# Shaping a nanobody against S-ribosylhomocysteine lyase

How does a binder cover a patch of greasy strand side chains while also satisfying the polar groups and exposed backbone around it? That is the problem posed by this site on S-ribosylhomocysteine lyase from a Candidatus Bathyarchaeota archaeon. All structures and binding effects here are model predictions, not experimental findings.

Target: MQLESFSLDHTKIKAPYVRLSKRVAVPGSSYEISTFDFRLRTPNTELLTPKVTHSLEHLFAVALRAEFEEHQRDLQVLDVSPMGCRTGYYLTVLNPAGALPLSRATEAVRAMLPEALEIRELPGARLEMCGAYREHDFEQAREEIVRLTREEIVSLEKPPLLG

Starting nanobody: QVQLQESGGGVVGPGGSLRLACAFSGRDSRIVFRAWFRQTPGEERDFVAAISEDGDLTSYGDFVEGRFTITRDNAKNTVNLQMNFLKPEDTADYYCAAIVLVRGGDIYTYWGQGTQVTVSS

Co-folded model of the target and the binder:
């Protein structure tokens, strides 16, 4: 079995985009866990700084959850985690089987961005809520979101693959 | 490592009730569902019920037909299964489970040791 990220041809992928990375059925239930790749920067060319990466992680976690809670109560954001390369985030969602096609996930990502700009204080940055309190750059994170709101975020249905 | 310990199994007559409890020892922040399964000899495990870690989402196997209720107690780190209107076909070993989200979007399951429920005909 090959790790899905190792099969991507990173030299042909242009950000920003959302793609489906994986779906896994929750055994016996009507739910599945869907993992999406939200890429902000083109791989192997431009990186987010660690501070901006950490700030965006918190902003996206709040904004994406708010977007789903407002529009679909049977979906839950389980995790928002940065990629090791600092070009994007894995978005992991618990959803009813078939309820979250890639196009809908991409629409939610687009919709959460202006909502994230309305956040006045960086969520979870207090010592009791974040172990890396000093590892934030709220102002640059907001500027990254502004940039993303001005770009077309593509729903990448057929990512380029190696071989 | 999380360990799961079931209790509350036993023998009951048709139409009776039992309450199963599952105590979790240890912590794993990656748990996303807590669940009950059941198994009869020679068969695969059947899904009985699940509850999301925040308690907001529940799911039940079709055979439950509204007779069972899954709940959890966050303070005691337990998950419970109230079983009402029990039938002989509910006789099985009942297993507590925790469904864990791991990196890359995969899941795996912690399993308990099981507790026997017998509904005498």
């Amino acid at each position: 079995m090959q790790l899905e990220s190792f099969s991507l041809d990173h030299t042909k992928i242009k950000a920003p985009y959302v793609r489906l990375s994986k779906r896994v059925a929750v055994p016996g239930s009507s739910y599945e866990i869907s993992t999406f790749d939200f890429r902000l920067r083109t791989p192997n060319t431009e990186l987010l700084t660690p501070k901006v990466t950490h700030s965006l992680e918190h902003l996206f976690a709040v904004a994406l959850r708010a977007e789903f809670e407002e529009h679909q109560r049977d979906l839950q954001v389980l995790d928002v985690s940065p990629m090791g390369c600092r070009t994007g985030y894995y978005l992991t969602v618990l959803n009813p089987a078939g309820a979250l096609p890639l196009s809908r996930a991409t629409e939610a990502v687009r919709a959460m961005l202006p909502e994230a700009l309305e956040i006045r204080e960086l969520p979870g940055a207090r010592l009791e809520m974040c172990g890396a309190y000093r590892e934030h750059d709220f102002e640059q994170a907001r500027e990254e979101i502004v940039r993303l709101t001005r770009e077309e975020i593509v729903s990448l249905e057929k990512p380029p693959l190696l071989g | 490592q999380v360990q799961l310990q079931e209790s509350g199994g036993g023998v009951v007559g048709p139409g009776g009730s039992l309450r199963l409890a599952c105590a979790f020892s240890g912590r794993d922040s990656r748990i996303v569902f807590r669940a009950w399964f059941r198994q009869t000899p020679g068969e695969e495990r059947d899904f009985v019920a699940a509850i999301s870690e925040d308690g907001d989402l529940t799911s039940y196997g079709d055979f439950v037909e509204g007779r069972f209720t899954i709940t959890r107690d966050n303070a005691k780190n337990t998950v419970n299964l109230q079983m009402n209107f029990l039938k002989p076909e509910d006789t099985a070993d009942y297993y507590c489970a925790a469904i864990v989200l791991v990196r890359g979007g995969d899941i795996y399951t912690y399993w308990g040791q099981g507790t026997q429920v017998t509904v005498s005909s």

Numbering runs sequentially along each chain, without an antibody scheme. Replacements are always in the binder, and each round builds on the current lead, initially the starting nanobody.

## Round 1

Problem: Phe33 in CDR1 packs on target Val26, Tyr31 and Leu94, while Asp106 in CDR3 forms a salt bridge with target Lys22. How do phenylalanine 33 to valine and aspartate 106 to tryptophan affect the predicted favourability of binding?

Solution: It falls sharply, and the lead stays. No reliable pose emerges. Shrinking a hydrophobic contact and removing a charge pair could both contribute.

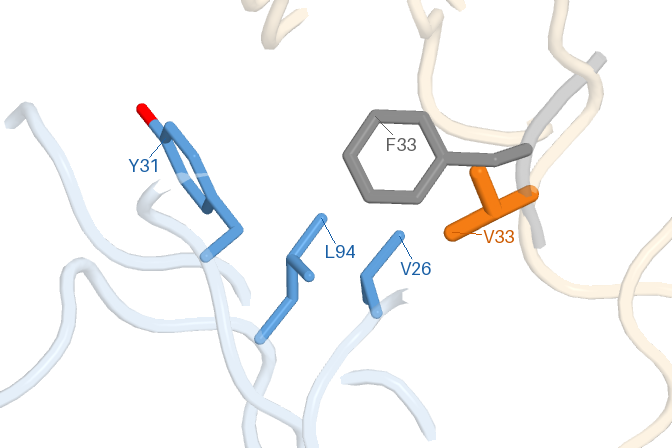
Phenylalanine 33 to valine beside target Val26, Tyr31 and Leu94, with the old side chain gray, the new one orange and target residues blue. Throughout, dashed lines are the polar contacts of just the one model drawn; a bond that most other predictions lack is treated as absent in the text.

## Round 2

Problem: In CDR2, Asp54 hydrogen-bonds to target Gln76, Asp56 grazes it, and Thr58 grazes target Tyr31. Do aspartate 54 to asparagine, aspartate 56 to arginine and threonine 58 to isoleucine make a better predicted binder?

Solution: Yes, and this becomes the current lead. Arg56 hydrogen-bonds to the backbone of target Arg73 and Leu75, despite Arg73's like charge. Asn54 and Ile58 make only faint contact. Arginine's reach may help, but its share is not isolated.

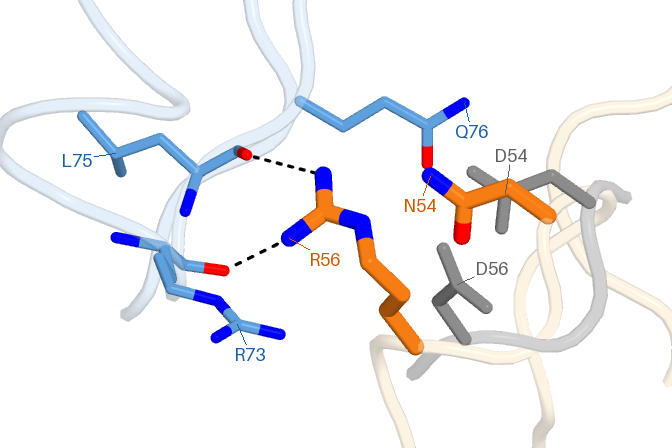
Aspartate 56 to arginine and aspartate 54 to asparagine, with target Arg73, Leu75 and Gln76.

## Round 3

Problem: Ile58 brushes target Tyr31. In CDR3, Ile99 brushes target Val26, and Leu101 packs on target Ile33, Leu78 and Thr92. Do isoleucine 58 to glutamine, isoleucine 99 to valine and leucine 101 to tyrosine affect binding?

Solution: They seem to: predicted binding weakens, so the lead stands. Gln58 remains marginal, Val99 packs on Val26, and binder Arg103 pairs with target Asp79. Tyr101 loses Thr92, so a flat ring may fit there less well.

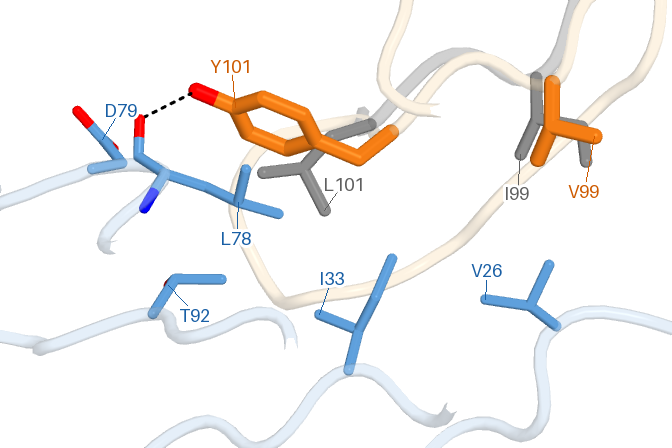
Leucine 101 to tyrosine and isoleucine 99 to valine, with target Val26, Ile33, Leu78, Asp79 and Thr92.

## Round 4

Problem: Ile58 grazes target Tyr31, and Gly105 in CDR3 skims target Lys22, Val24, Ile33 and Thr35. Is the variant with isoleucine 58 to tryptophan and glycine 105 to threonine stronger or weaker than the current lead?

Solution: Weaker in the prediction, and it is dropped. Trp58 stays peripheral. Thr105 hydrogen-bonds to Lys22 and packs on it and Val24, but binder Leu101 loses target Leu78 and Thr92, and Arg56 loses a backbone bond. Replacing glycine may shift the loop.

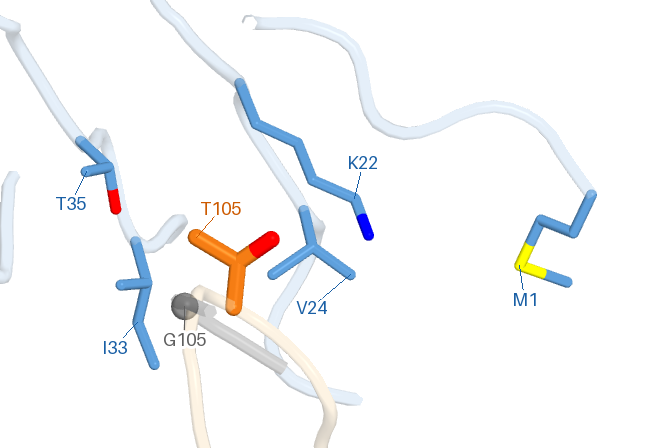
Glycine 105 to threonine, with target Lys22, Val24, Ile33 and Thr35.

## Round 5

Problem: Val32 in CDR1 rests on target Leu78, Leu57 in CDR2 on target Tyr31, Asp74 and Leu94, and Asp106 pairs with target Lys22. How is binding affected by valine 32 to tryptophan, leucine 57 to tyrosine and aspartate 106 to lysine?

Solution: Very negatively, the model predicts, and none is kept. The pose becomes uncertain. Lys106 would put positive charge beside Lys22, and the rings may crowd the interface.

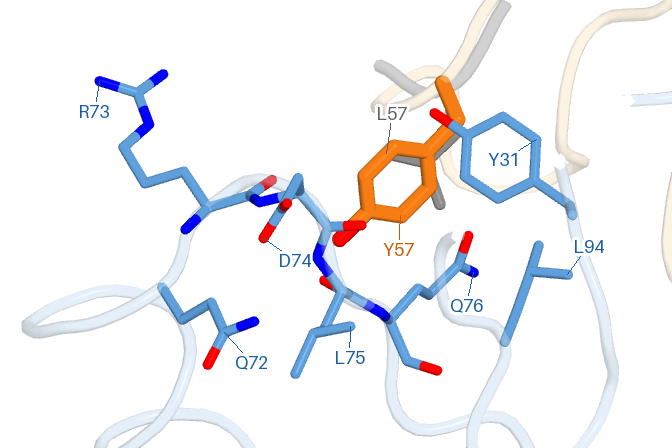
Leucine 57 to tyrosine, laid onto the earlier design's pose, near target Tyr31, Asp74 and Leu94.

## Round 6

Problem: Asp28 in CDR1 has no steady contact with the target. With aspartate 28 to threonine, is binding increased, decreased or unchanged?

Solution: Predicted binding is increased, giving a new lead. Thr28 makes no steady contact either, but binder Val32 gains packing on target Ile33 and Leu94. The benefit is probably indirect, perhaps through how CDR1 settles.

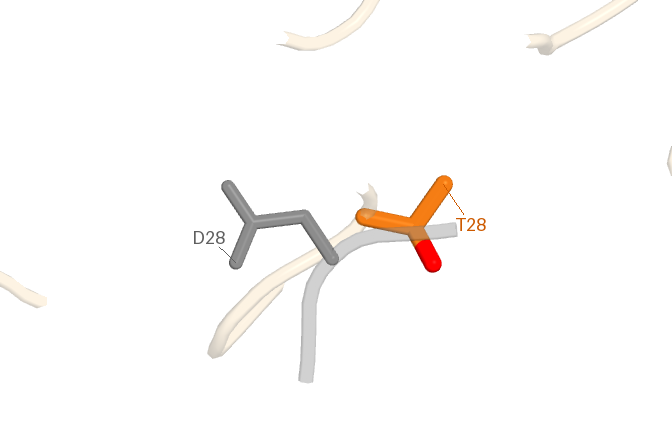
Aspartate 28 to threonine, with no target residue close enough to draw.

## Round 7

Problem: Val32 packs on target Ile33, Leu78 and Leu94, Phe33 on target Val26, Tyr31 and Leu94, and Asp106 pairs with target Lys22. What do valine 32 to methionine, phenylalanine 33 to tryptophan and aspartate 106 to glutamine do to the favourability of binding?

Solution: Its predicted value drops steeply, and the lead holds. Trp33 keeps the same partners and binder Ser52 bonds to target Gln76, but Met32 loses Leu94 and Gln106 only brushes Lys22 and Val24. The missing salt bridge and added bulk are both suspects.

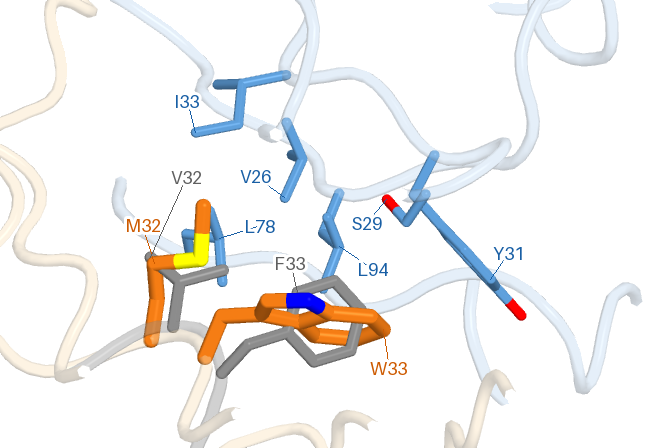
Phenylalanine 33 to tryptophan and valine 32 to methionine, with target Val26, Tyr31, Ile33, Leu78 and Leu94.

## Round 8

Problem: Phe33 lies against target Val26, Tyr31 and Leu94, and Asn54 against target Gln76. Would you expect a better binder from phenylalanine 33 to isoleucine and asparagine 54 to histidine?

Solution: No, it is predicted to be poorer and is set aside. His54 keeps Gln76, and the Ile58 backbone bonds to Tyr31. However, binder Ile33 loses Tyr31, and Val32 loses target Ile33 and Leu94. A short, branched side chain may not span this patch.

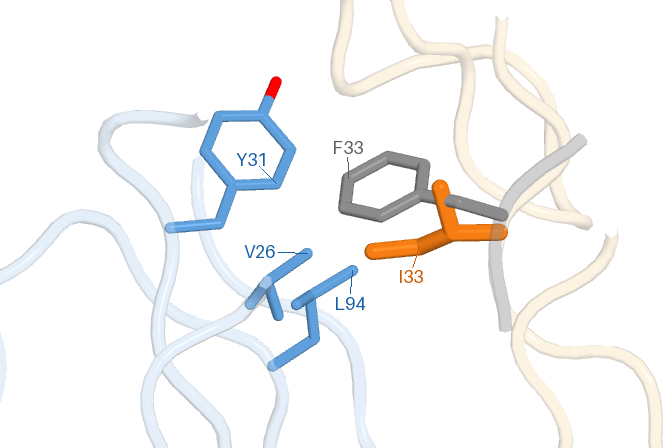
Phenylalanine 33 to isoleucine, with target Val26, Tyr31 and Leu94.

## Round 9

Problem: Glu53 in CDR2 makes no lasting target contact. Does glutamate 53 to threonine affect binding?

Solution: Apparently so: modelled binding weakens, and Glu53 stays. Thr53 also stays clear of the target. Framework Phe37 gains target Pro27, while Val32 loses target Ile33 and Leu94, suggesting an indirect shift in how the binder sits.

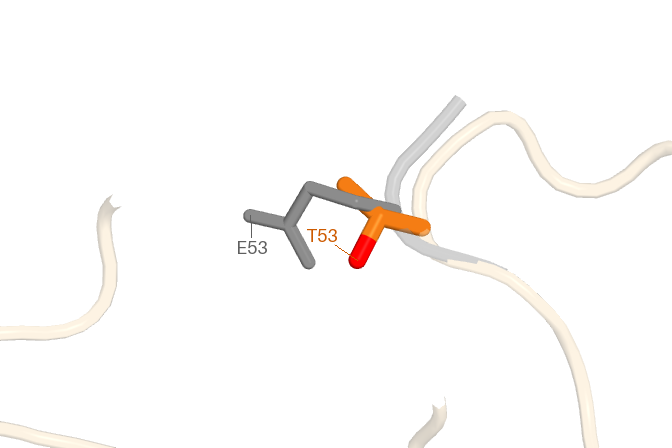
Glutamate 53 to threonine, with no target residue near enough to show.

## Round 10

Problem: Val32 contacts target Ile33, Leu78 and Leu94, and Phe33 contacts target Val26, Tyr31 and Leu94. Is the variant with valine 32 to alanine and phenylalanine 33 to methionine stronger or weaker?

Solution: Stronger, as computed, and it takes the lead. Ala32 keeps only Leu78, Met33 retains all of phenylalanine's partners, and the Ile58 backbone hydrogen-bonds to Tyr31. A flexible chain beside a small neighbour may seat more easily, though the two effects cannot be separated.

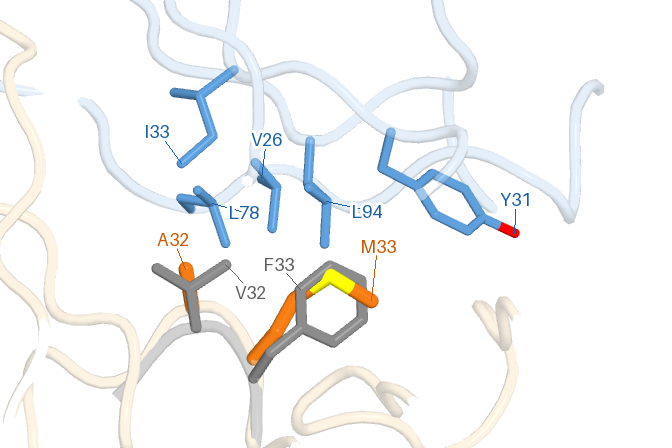
Phenylalanine 33 to methionine and valine 32 to alanine, with target Val26, Tyr31, Ile33, Leu78 and Leu94.

## Round 11

Problem: In CDR3, Gly104 grazes target Lys22 and Ile107 packs on target Val24. How does binding respond to glycine 104 to asparagine and isoleucine 107 to tyrosine?

Solution: Negatively in the model, so neither is kept. Asn104 reaches target Leu3 and makes a backbone hydrogen bond with Lys22. Tyr107 adds target Pro27, Ile33 and a bond to the Ala25 backbone. Yet Met33 loses target Val26, so these gains may disturb the central packing.

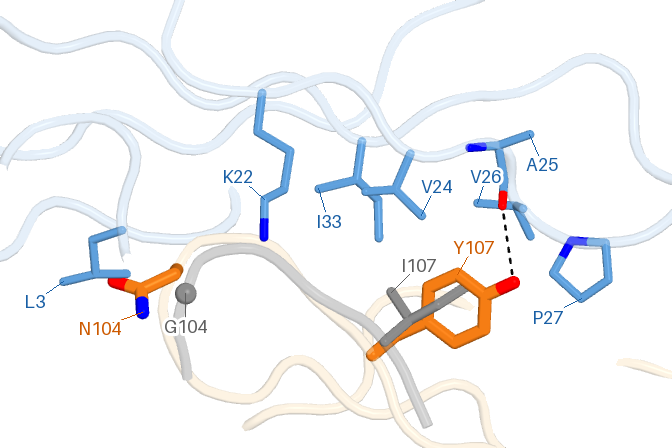
Isoleucine 107 to tyrosine and glycine 104 to asparagine, with target Leu3, Lys22, Val24, Ala25, Pro27 and Ile33.

## Round 12

Problem: Asn54 packs on target Gln76 and makes a backbone hydrogen bond with it. Leu57 touches target Tyr31, Asp74, Leu75 and Leu94, while Arg103 in CDR3 has no steady partner. Do asparagine 54 to isoleucine, leucine 57 to isoleucine and arginine 103 to phenylalanine increase binding, decrease it or leave it unchanged?

Solution: They decrease predicted binding, and the lead remains. Ile54 loses the hydrogen bond, Ile57 trades Asp74 for Gln76, and Phe103 finds no partner. Arg56 regains backbone bonds, but Met33 and Ile58 lose their hold on Tyr31. The branched side chains may reposition CDR2.

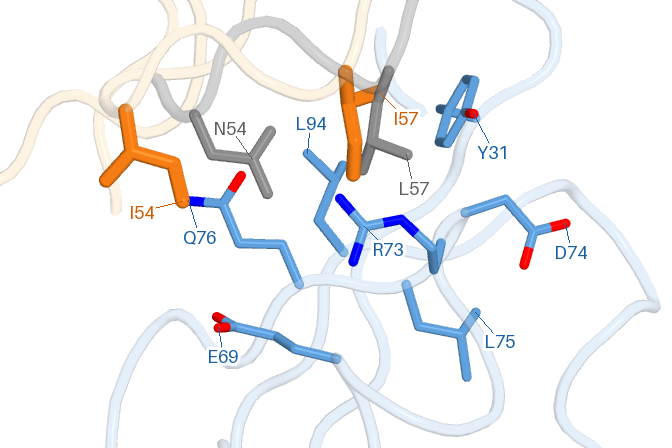
Leucine 57 to isoleucine and asparagine 54 to isoleucine, with target Tyr31, Asp74, Leu75, Gln76 and Leu94.

## Round 13

Problem: Ser52 in CDR2 lightly touches target Gln76 and Leu94, and Gly104 skims target Lys22. How do serine 52 to tyrosine and glycine 104 to threonine change the predicted favourability of binding?

Solution: It goes far down, and both are discarded. Tyr52 packs on target Tyr31 and Leu94, which Met33 loses, so the ring may displace it. Thr104 meets target Tyr90, and binder Arg30 loses its salt bridge with target Asp79.

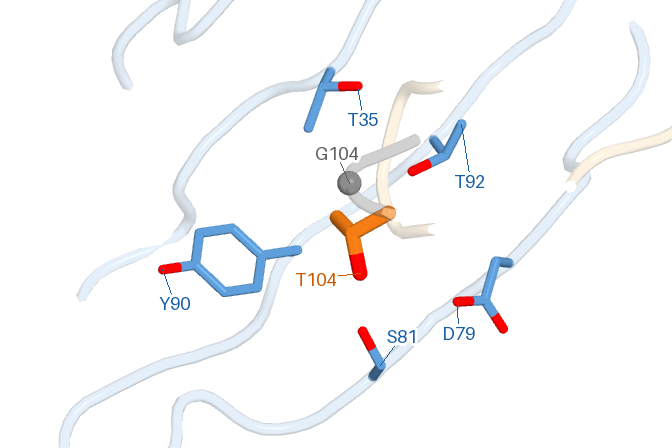
Glycine 104 to threonine, with the old binder laid onto the new pose, near target Asp79, Tyr90 and Thr92.

## Round 14

Problem: Ala32 packs on target Leu78, Ser52 brushes target Gln76 and Leu94, and Asn54 bonds with Gln76. Do alanine 32 to aspartate, serine 52 to threonine and asparagine 54 to leucine give a better binder?

Solution: No, a much poorer one is predicted, and the lead is retained. The model settles on no dependable pose. Burying a carboxylate against Leu78 is a plausible cost, though the other replacements may contribute.

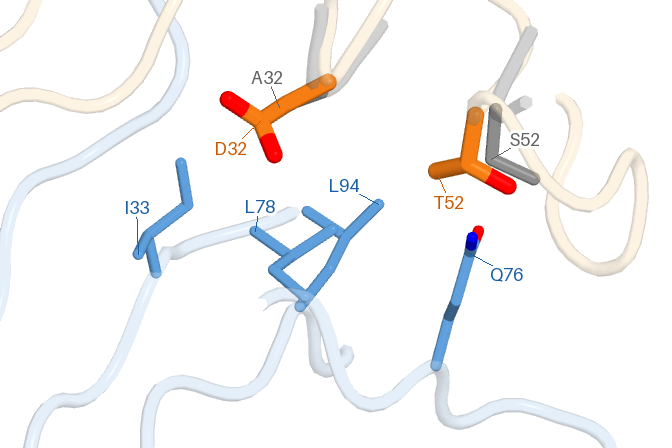
Serine 52 to threonine and alanine 32 to aspartate, laid onto the earlier design's pose, with target Ile33, Gln76, Leu78 and Leu94.

## Round 15

Problem: The Ile58 backbone bonds to target Tyr31. Ser59 in CDR2 packs on target Ser29 and Tyr31 and hydrogen-bonds to target Ser30, backbone included. Do isoleucine 58 to phenylalanine and serine 59 to tyrosine affect binding?

Solution: They seem to: computed binding weakens greatly, and neither carries forward. Phe58 loses steady contact, Tyr59 packs without the Ser30 bonds, and Met33 loses target Val26. Rings probably prevent the close approach those bonds need.

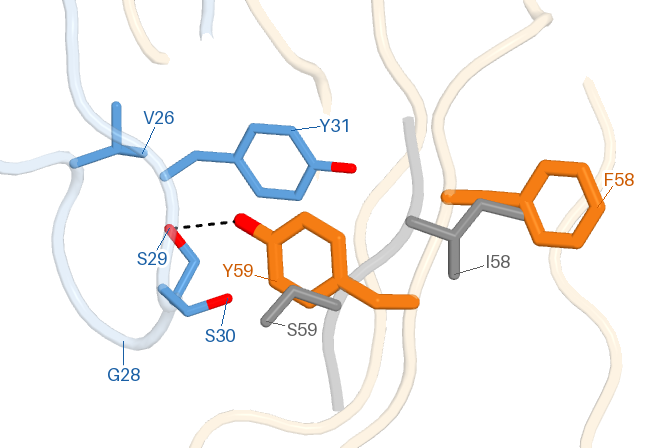
Serine 59 to tyrosine and isoleucine 58 to phenylalanine, with target Val26, Ser29, Ser30 and Tyr31.

## Round 16

Problem: Leu57 packs on target Tyr31, Asp74, Leu75 and Leu94. Is the leucine 57 to phenylalanine variant stronger or weaker than the current lead?

Solution: Neither: predicted binding is about on par, so Leu57 stays. Phe57 keeps those partners and adds target Gln76. Asn54 gains a hydrogen bond to Gln76, and Arg56 a salt bridge with target Glu69. The ring evidently fits, but the contacts do not explain why it brings no gain.

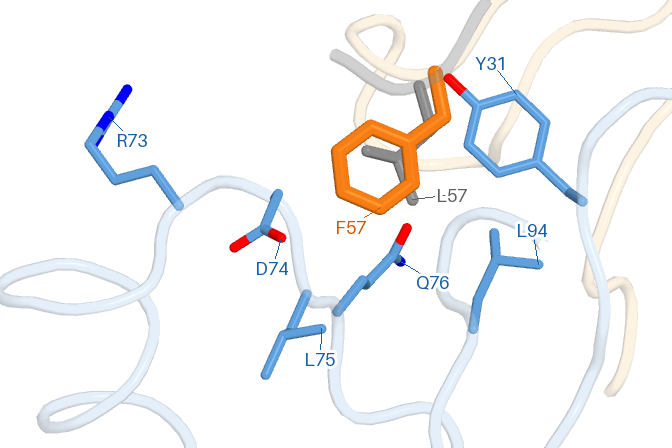
Leucine 57 to phenylalanine, with target Tyr31, Asp74, Leu75, Gln76 and Leu94.

## What this target wants

The best design comes from round 10 and carries Thr28, Ala32, Met33, Asn54, Arg56 and Ile58. It is predicted to bind far better than the start, with a confidently modelled interface.

Final nanobody: QVQLQESGGGVVGPGGSLRLACAFSGRTSRIAMRAWFRQTPGEERDFVAAISENGRLISYGDFVEGRFTITRDNAKNTVNLQMNFLKPEDTADYYCAAIVLVRGGDIYTYWGQGTQVTVSS

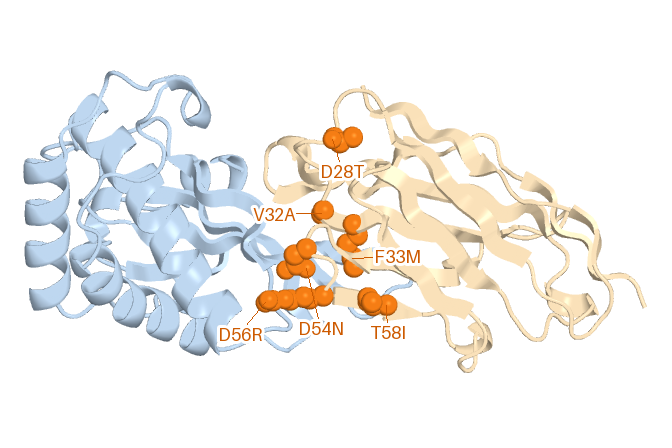
The final complex, with the target pale blue, the binder pale orange and side chains that differ from the start as orange spheres.

At the centre, the predictions favor moderate hydrophobic side chains. Binder Met33 spans target Val26, Tyr31 and Leu94, small Ala32 meets target Leu78, and position 57 takes leucine or phenylalanine. Binder Ile99, Leu101 and Ile107 cover target Val26, Thr92 and Val24, while framework Phe47 rests on target Gly28 and Ser29.

At the rim, they favor matched polar groups: binder Asp106 with target Lys22, Arg30 with target Asp79, Asn54 with target Gln76, Ser59 with target Ser30, and the Ile58 backbone with target Tyr31. Away from the contacts, they prefer Thr28 to aspartate and Glu53 to threonine.

The predictions argue against bulk or charge at binder position 32, short branched residues at 33, rings at 52, 58 or 59, and replacing Gly104, Gly105 or Asp106, though all these were tested alongside other replacements. Above all, they discourage adding contacts at the edge at the expense of packing at the centre.